How do you grip a surface where greasy leucines sit beside positively charged arginines? One calls for nonpolar company, the other for charged or polar partners, and a small binder has little room to supply both. The site belongs to 5-methylcytosine-specific restriction protein A from Rhizobiaceae, possibly a single domain of it.

Target: MRGPRIAGKGAEAAFHAEMMGLYDRFSALGFRPVLLRRFVLLNGGVAAAKELVFKPGTTGLERLLDAGKPELSMEALMLRPEYQPLFSEAELKEAAQRLANATRTRSRGRLQAQPSERK

Starting 67-residue minibinder: VTRAEIERALEQLPEAGFSPEQVAELRHRRPPMLSVADKPEGELTEAERDDREMARDVVESVRRRRQ

Computed backbone of the complex, before any changes:
């Protein structure tokens, strides 16, 4: 494998580190997103996000919204200005749509008397 | 997945086409993956189940890439 990209001064590596850190954040919330961590370790963080953003229910977004922490989601990470150049417009649009859709679903259709905590 | 399968898959990572960084990251996880290979399902914590699934996925990924 050749070295890093010439123009990419660590944005890809920083995104990978953020994605590796998501597992720890989910663990602190009591969730184990095994598919997410597997994809990151086996394919790298950018490749994992490119694939998982199109796979509903695989990134733990709804759990993060229930915990009041949407900014910690993979979708929110993709939309950070420093990481947006890593992704296509279609991928960024999907991330934004998933955030908007999950927020609407949570606000309208879910009784929020208790978070879904099964510890 | 067995300890032997895990060990072989971790050894074969370069031949399976994983980058040196991926090899290092995956081999760094060798201890937790091996530790769960011998445990009954009922004795695994949630984190240990995750490690066993990771071990299965590593073994399968190596097998698939080498085919």
């Amino acid at each position: 494998m050749r070295g890093p990209r010439i123009a990419g001064k660590g944005a890809e590596a920083a995104f990978h580190a953020e994605m590796m850190g998501l597992y720890d954040r989910f663990s602190a919330l009591g969730f184990r997103p095994v598919l997410l961590r597997r994809f990151v370790l086996l394919n790298g963080g950018v490749a994992a996000a490119k694939e998982l953003v199109f796979k509903p229910g695989t990134t733990g977004l709804e759990r993060l919204l229930d915990a009041g922490k949407p900014e910690l989601s993979m979708e929110a990470l993709m939309l950070r200005p420093e990481y947006q150049p890593l992704f296509s417009e279609a991928e960024l649009k999907e991330a934004a749509q998933r955030l908007a859709n999950a927020t609407r679903t949570r606000s309208r259709g879910r009784l929020q008397a208790q978070p879904s905590e099964r510890k | 997945v067995t300890r032997a399968e895990i060990e072989r898959a971790l050894e074969q990572l370069p031949e399976a086409g994983f980058s040196p960084e991926q090899v290092a990251e995956l081999r760094h996880r060798r201890p937790p993956m091996l530790s769960v290979a011998d445990k009954p399902e009922g004795e695994l914590t949630e984190a240990e189940r995750d490690d066993r699934e990771m071990a299965r996925d590593v073994v399968e990924s190596v097998r698939r890439r080498r085919q």

All structures and binding verdicts here are predictions drawn from modelled interfaces, not measurements. Each step mutates the reference, meaning the best design so far.

## Step 1: positions 25 and 61

Q: What's the likely effect of p.Glu25Tyr + p.Ser61Asn?

A: Likely a loss in binding. Binder Glu25, in helix 2, hydrogen-bonds to target His16, while Ser61, in helix 3, has no regular partner. A bulky tyrosine may fit poorly here, but the variant cannot be placed reliably, so the cause is uncertain.

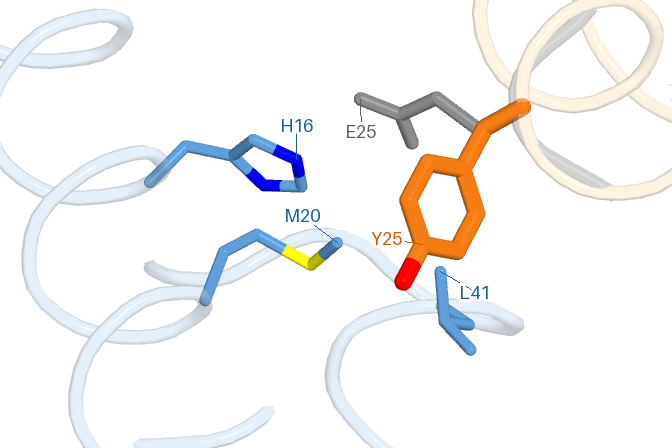
p.Glu25Tyr overlaid on the earlier pose near target His16, Met20 and Leu41, with the old side chain gray, the new orange and target residues blue. The close-ups each come from a single predicted structure, whose polar contacts are dashed; the text counts only contacts that most of the models share.

## Step 2: positions 29 and 47

Q: Is predicted binding enhanced by p.Arg29Leu + p.Ala47Glu?

A: Yes, enhanced, and this becomes the reference. Binder Arg29, in helix 2, puts a positive charge beside target Arg37. Leucine removes that likely repulsion, though it only grazes the target. In helix 3, Glu47 packs against target Arg32, which alanine hardly reaches. Either mutation could contribute.

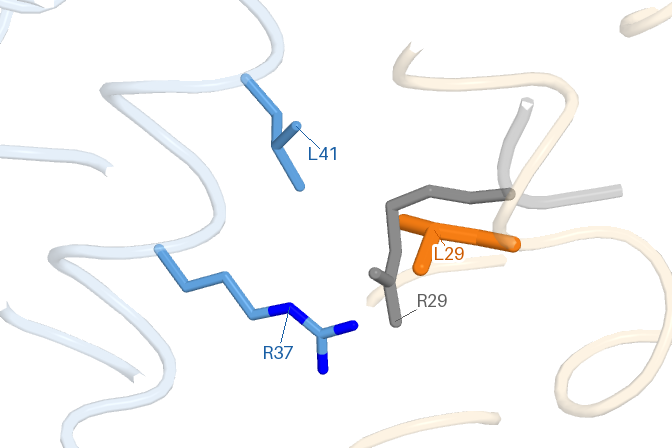
p.Arg29Leu beside target Arg37 and Leu41.

## Step 3: positions 47 and 54

Q: Could you check whether p.Glu47Gln + p.Met54Gln gives the target a stronger partner?

A: No, a weaker one is predicted, with no trustworthy pose. In the reference, helix 3's Met54 lies against target Arg38, Leu41 and Leu42. Glutamine may be too polar for those leucines, and position 47 also loses its charge near target Arg32.

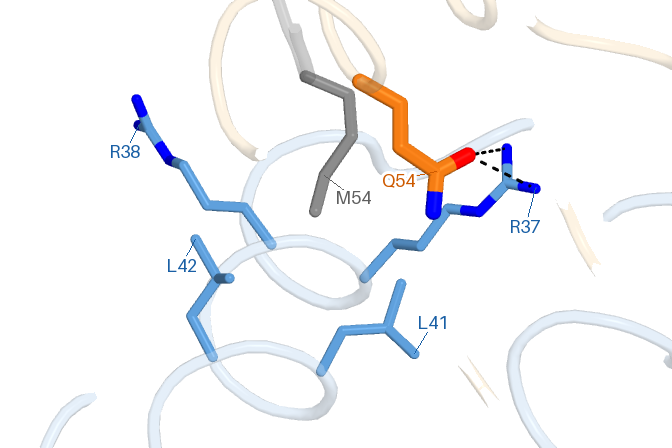
p.Met54Gln among target Arg37, Arg38, Leu41 and Leu42.

## Step 4: positions 47 and 54 again

Q: Does p.Glu47Met + p.Met54Arg hold onto the target as well as the reference?

A: No, it is predicted to hold on far less well. The model settles on no dependable arrangement. Plausibly, binder Arg54 is unwelcome among the target's leucines and arginines, while Met47 offers no countercharge to target Arg32.

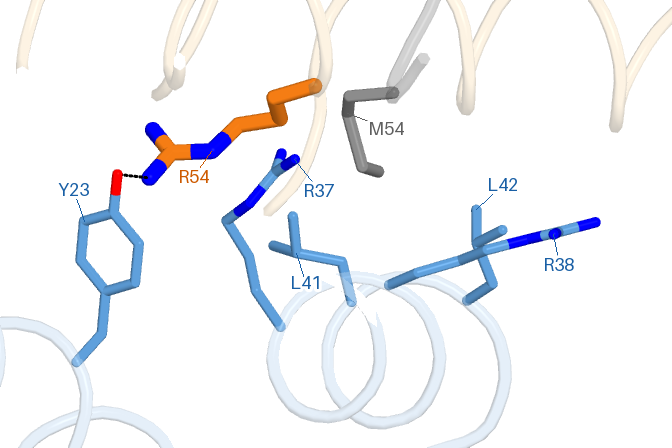
p.Met54Arg near target Arg37, Arg38, Leu41 and Leu42.

## Step 5: positions 25 and 29

Q: What's the likely effect of p.Glu25Ser + p.Leu29Glu?

A: Likely a large gain, giving a new reference. The smaller Ser25 keeps the hydrogen bond to target His16. Glu29 forms a salt bridge with target Arg37 and packs against Leu41. Binder Glu21 also settles against target Ala13 and His16, and binder Gln22 regains a bond to target Leu42's backbone, lost in step 2. The credit cannot be divided between the mutations.

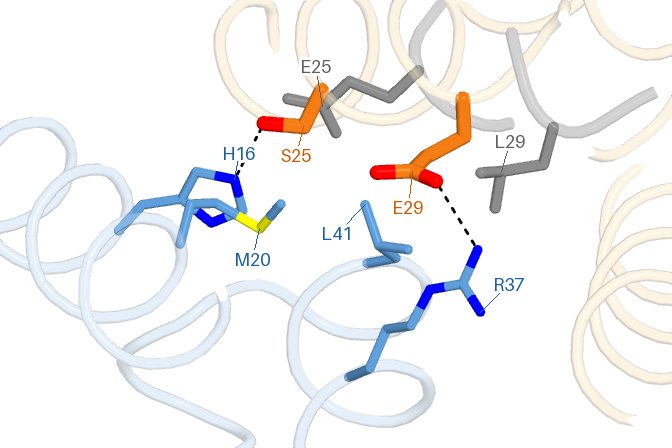
p.Glu25Ser + p.Leu29Glu with target His16, Met20, Arg37 and Leu41.

## Step 6: positions 20 and 21

Q: Is predicted binding enhanced by p.Pro20Glu + p.Glu21Val?

A: No, diminished. Binder position 20, early in helix 2, makes no lasting contact either way, and Val21 rests on target Ala13 and His16 just as glutamate does. The contacts leave this loss unexplained.

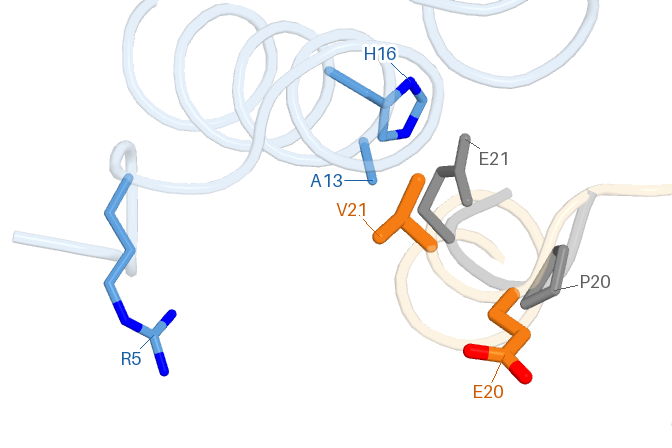
p.Pro20Glu + p.Glu21Val near target Arg5, Ala13 and His16.

## Step 7: positions 21 and 54

Q: Does p.Glu21Gly + p.Met54Leu give the target a stronger partner?

A: No, the model expects a weaker one. Lacking a side chain, Gly21 loses target Ala13 and merely brushes His16; glycine also tends to destabilize helices. Leu54 keeps target Leu41 but gives up methionine's contacts with Arg37 and Arg38. This pairing alone cannot tell us which matters.

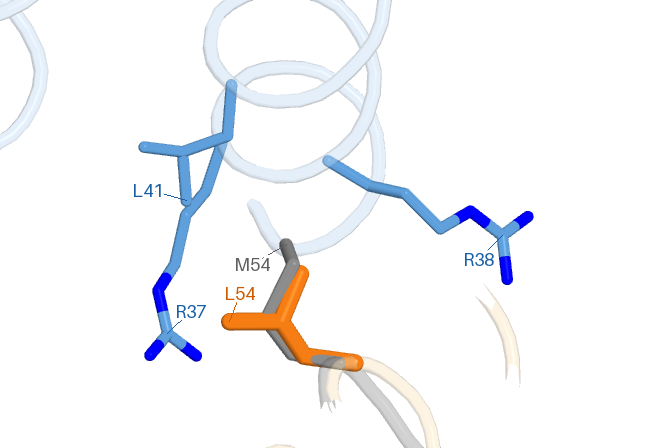
p.Met54Leu beside target Arg37, Arg38 and Leu41.

## Step 8: positions 58 and 65

Q: Does p.Val58Asp + p.Arg65Phe hold on as well as the reference?

A: No, its predicted hold is much weaker, and its placement is unreliable. Both positions lie in helix 3. Phenylalanine cannot reproduce Arg65's hydrogen bond to the backbone of target Leu42, and aspartate puts a charge where Val58 skims that leucine. Either could be costly.

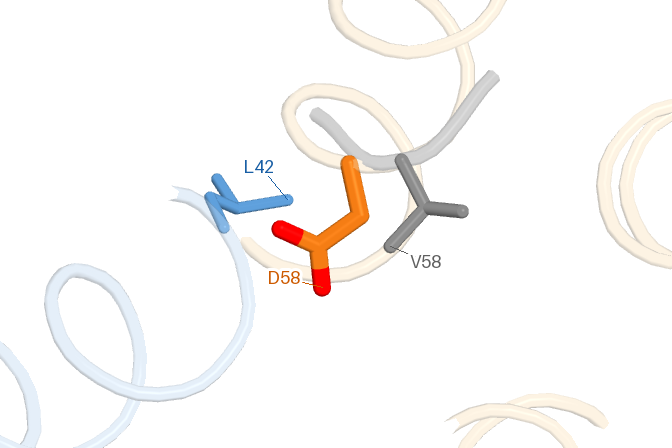
p.Val58Asp overlaid on the earlier pose beside target Leu42.

## Step 9: positions 53 and 54

Q: What's the likely effect of p.Glu53Gln + p.Met54Leu?

A: Likely a gain, and both mutations carry forward. Binder Gln53 drops glutamate's faint contact with target Arg38, and Leu54 again packs only against target Leu41. Reduced contact does not explain the improvement. Since Leu54 also appears in step 7, that earlier loss may owe more to Gly21.

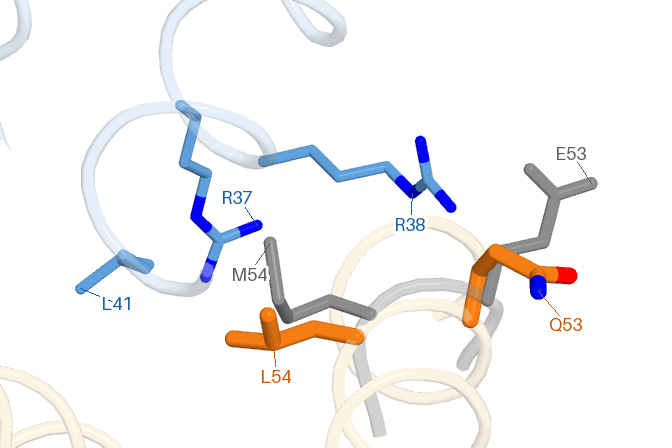
p.Glu53Gln + p.Met54Leu with target Arg37, Arg38 and Leu41.

## Step 10: positions 31 and 32

Q: Is predicted binding enhanced by p.Pro31Ala + p.Pro32Ala?

A: No, essentially unaltered, so the reference stays. These binder positions in helix 2 make no sustained contact with the target as either proline or alanine, which fits the neutral result.

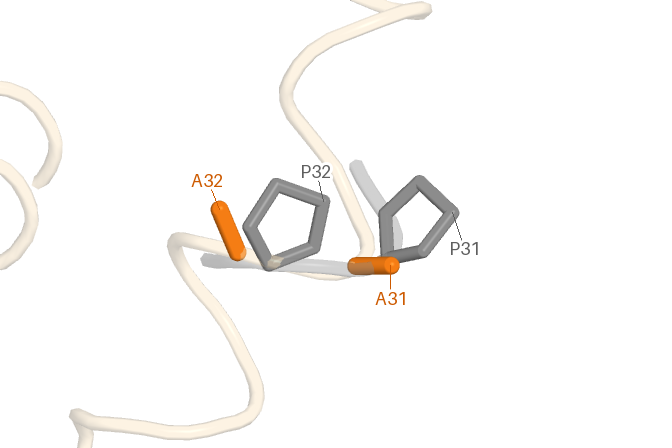
p.Pro31Ala + p.Pro32Ala, with no target residue near enough to draw.

## Step 11: positions 22 and 47

Q: Could you check whether p.Gln22Ile + p.Glu47Asp makes a stronger partner?

A: No, a weaker one is predicted. Asp47 preserves the salt bridge that Glu47 now makes with target Arg32. In helix 2, Ile22 touches target Asn43 and Gly44 but cannot make glutamine's hydrogen bond to the Leu42 backbone. Binder Phe18 also loses contact with that leucine, so position 22 is the likelier cause.

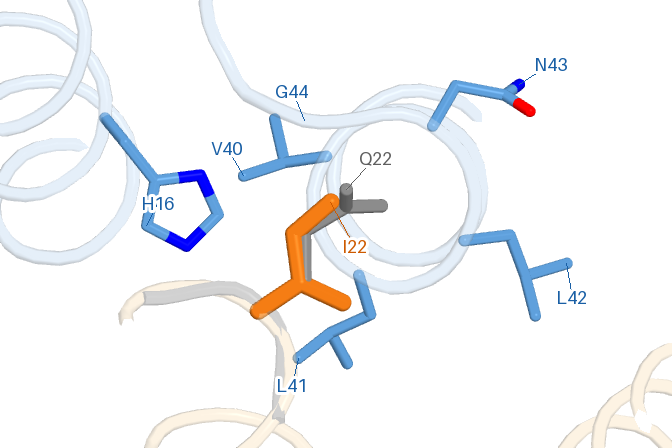
p.Gln22Ile near target Leu42, Asn43 and Gly44.

## Step 12: positions 29 and 32

Q: Does p.Glu29Leu + p.Pro32Ala hold on as well as the reference?

A: Yes, and even better in the model, making it the new reference. Leu29 gives up the salt bridge to target Arg37 but keeps the packing on Leu41, a natural nonpolar match. Binder Ala32 has no steady partner. Step 10 hints that leucine is responsible, without isolating it. The bridge appears dispensable, so step 5's gain may owe much to Ser25.

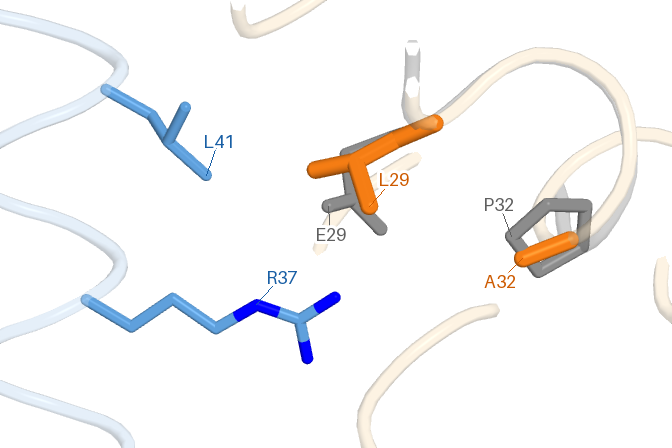
p.Glu29Leu + p.Pro32Ala with target Arg37 and Leu41.

## Step 13: positions 50 and 54

Q: What's the likely effect of p.Asp50Asn + p.Leu54Phe?

A: Likely a large loss. Neutral Asn50, in helix 3, loses aspartate's salt bridge to target Arg32 and its packing on Val34. Binder Glu46's bridge to the same arginine disappears too. Phe54 spreads across target Arg38, Leu41 and Leu42, but the ring either fails to compensate or adds strain of its own.

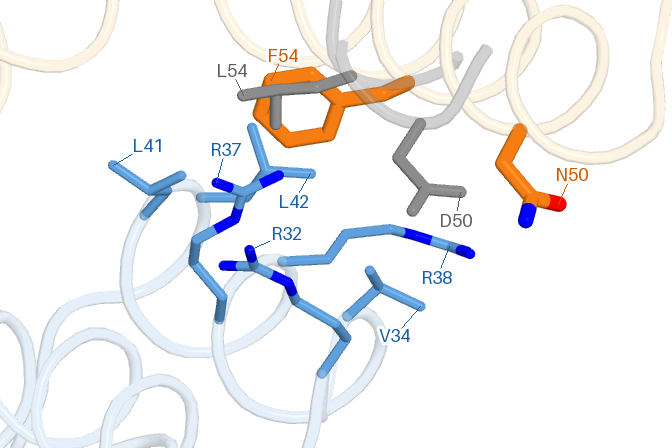
p.Asp50Asn + p.Leu54Phe with target Arg32, Val34, Arg38, Leu41 and Leu42.

## Step 14: positions 21 and 57

Q: Is predicted binding enhanced by p.Glu21Gly + p.Asp57Glu?

A: No, diminished. Gly21 removes a like charge near target Glu12 and hydrogen-bonds to His16 through its backbone, but loses the packing on Ala13 and His16. In helix 3, the longer Glu57 touches target Leu42 in place of aspartate's salt bridge with Arg38. Keeping the charge does not guarantee keeping the bridge.

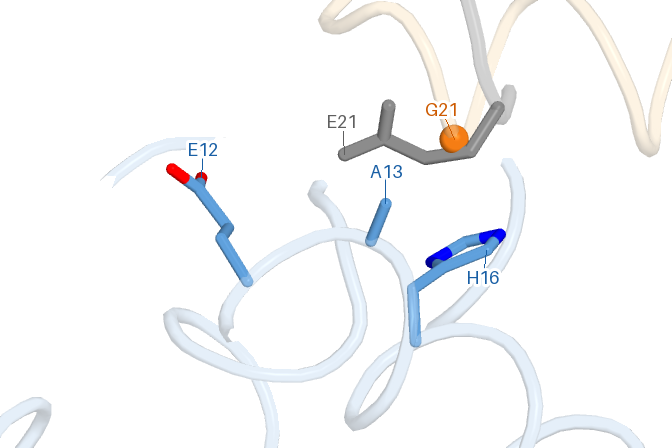
p.Glu21Gly near target Glu12, Ala13 and His16.

## Step 15: positions 18 and 21

Q: Does p.Phe18Leu + p.Glu21Asn give the target a stronger partner?

A: No, a far weaker one is expected. Phe18, in a binder loop, rests on target Leu42, whereas the smaller leucine only grazes Leu41. Asn21 still packs against target Ala13 and His16. That points toward the missing ring, although every variant that replaces Glu21 fares worse.

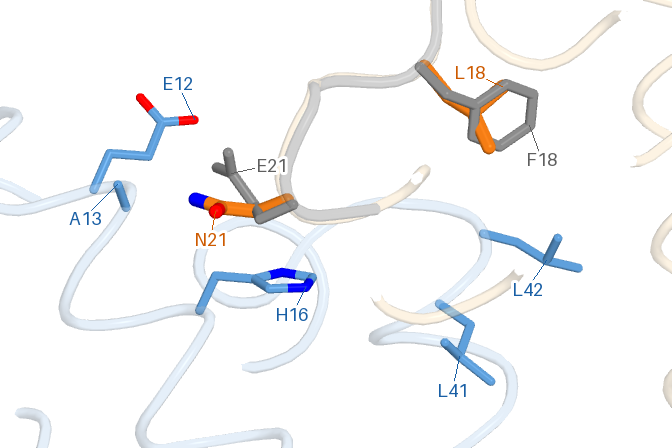
p.Phe18Leu + p.Glu21Asn with target Glu12, Ala13, His16, Leu41 and Leu42.

## Step 16: positions 57 and 65

Q: Does p.Asp57Gln + p.Arg65His hold on as well as the reference?

A: No, it is predicted to hold on much less well. Gln57 touches target Leu42 but trades the Arg38 salt bridge for a hydrogen bond. The shorter His65 loses arginine's bond to the Leu42 backbone, and binder Glu46's bridge to target Arg32 also breaks. These polar losses probably add up.

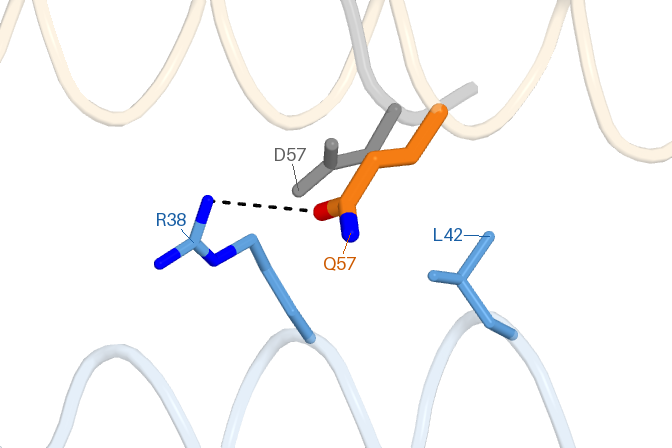
p.Asp57Gln beside target Arg38 and Leu42.

## What this target wants

The best design comes from step 12: VTRAEIERALEQLPEAGFSPEQVASLRHLRPAMLSVADKPEGELTEEERDDRQLARDVVESVRRRRQ

It carries p.Glu25Ser + p.Arg29Leu + p.Pro32Ala + p.Ala47Glu + p.Glu53Gln + p.Met54Leu. Its interface is modelled with confidence, and its predicted binding is far better than the start's.

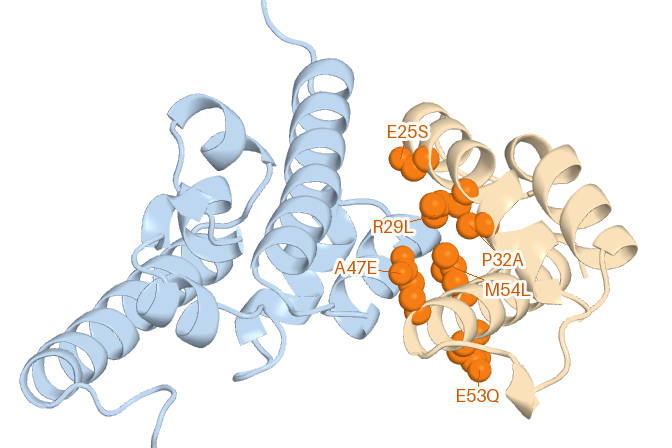
The final complex, with the target pale blue, the binder pale orange and side chains that differ from the start as orange spheres.

The predictions favor a nonpolar core, with binder Leu26, Leu29 and Leu54 against target Leu41, and binder Phe18 on target Leu42. Nearby, binder Gln22 and Arg65 donate hydrogen bonds to the target's backbone. Along helix 2, the favored design has a small, polar Ser25 bonding to target His16, and Glu21 packing on target Ala13 and His16.

They also favor acids along helix 3: binder Glu46, Glu47 and Asp50 around target Arg32, binder Asp51 at target Arg37, and binder Asp57 at target Arg38.

Because mutations come in pairs, the warnings are inferences. The predictions argue against a positive charge at binder position 29, a polar or charged residue at 54, a bulky ring at 25, and replacing Glu21. They likewise discourage neutralizing the acids at 47, 50 and 57, shrinking Phe18, or giving up the backbone hydrogen bonds from 22 and 65.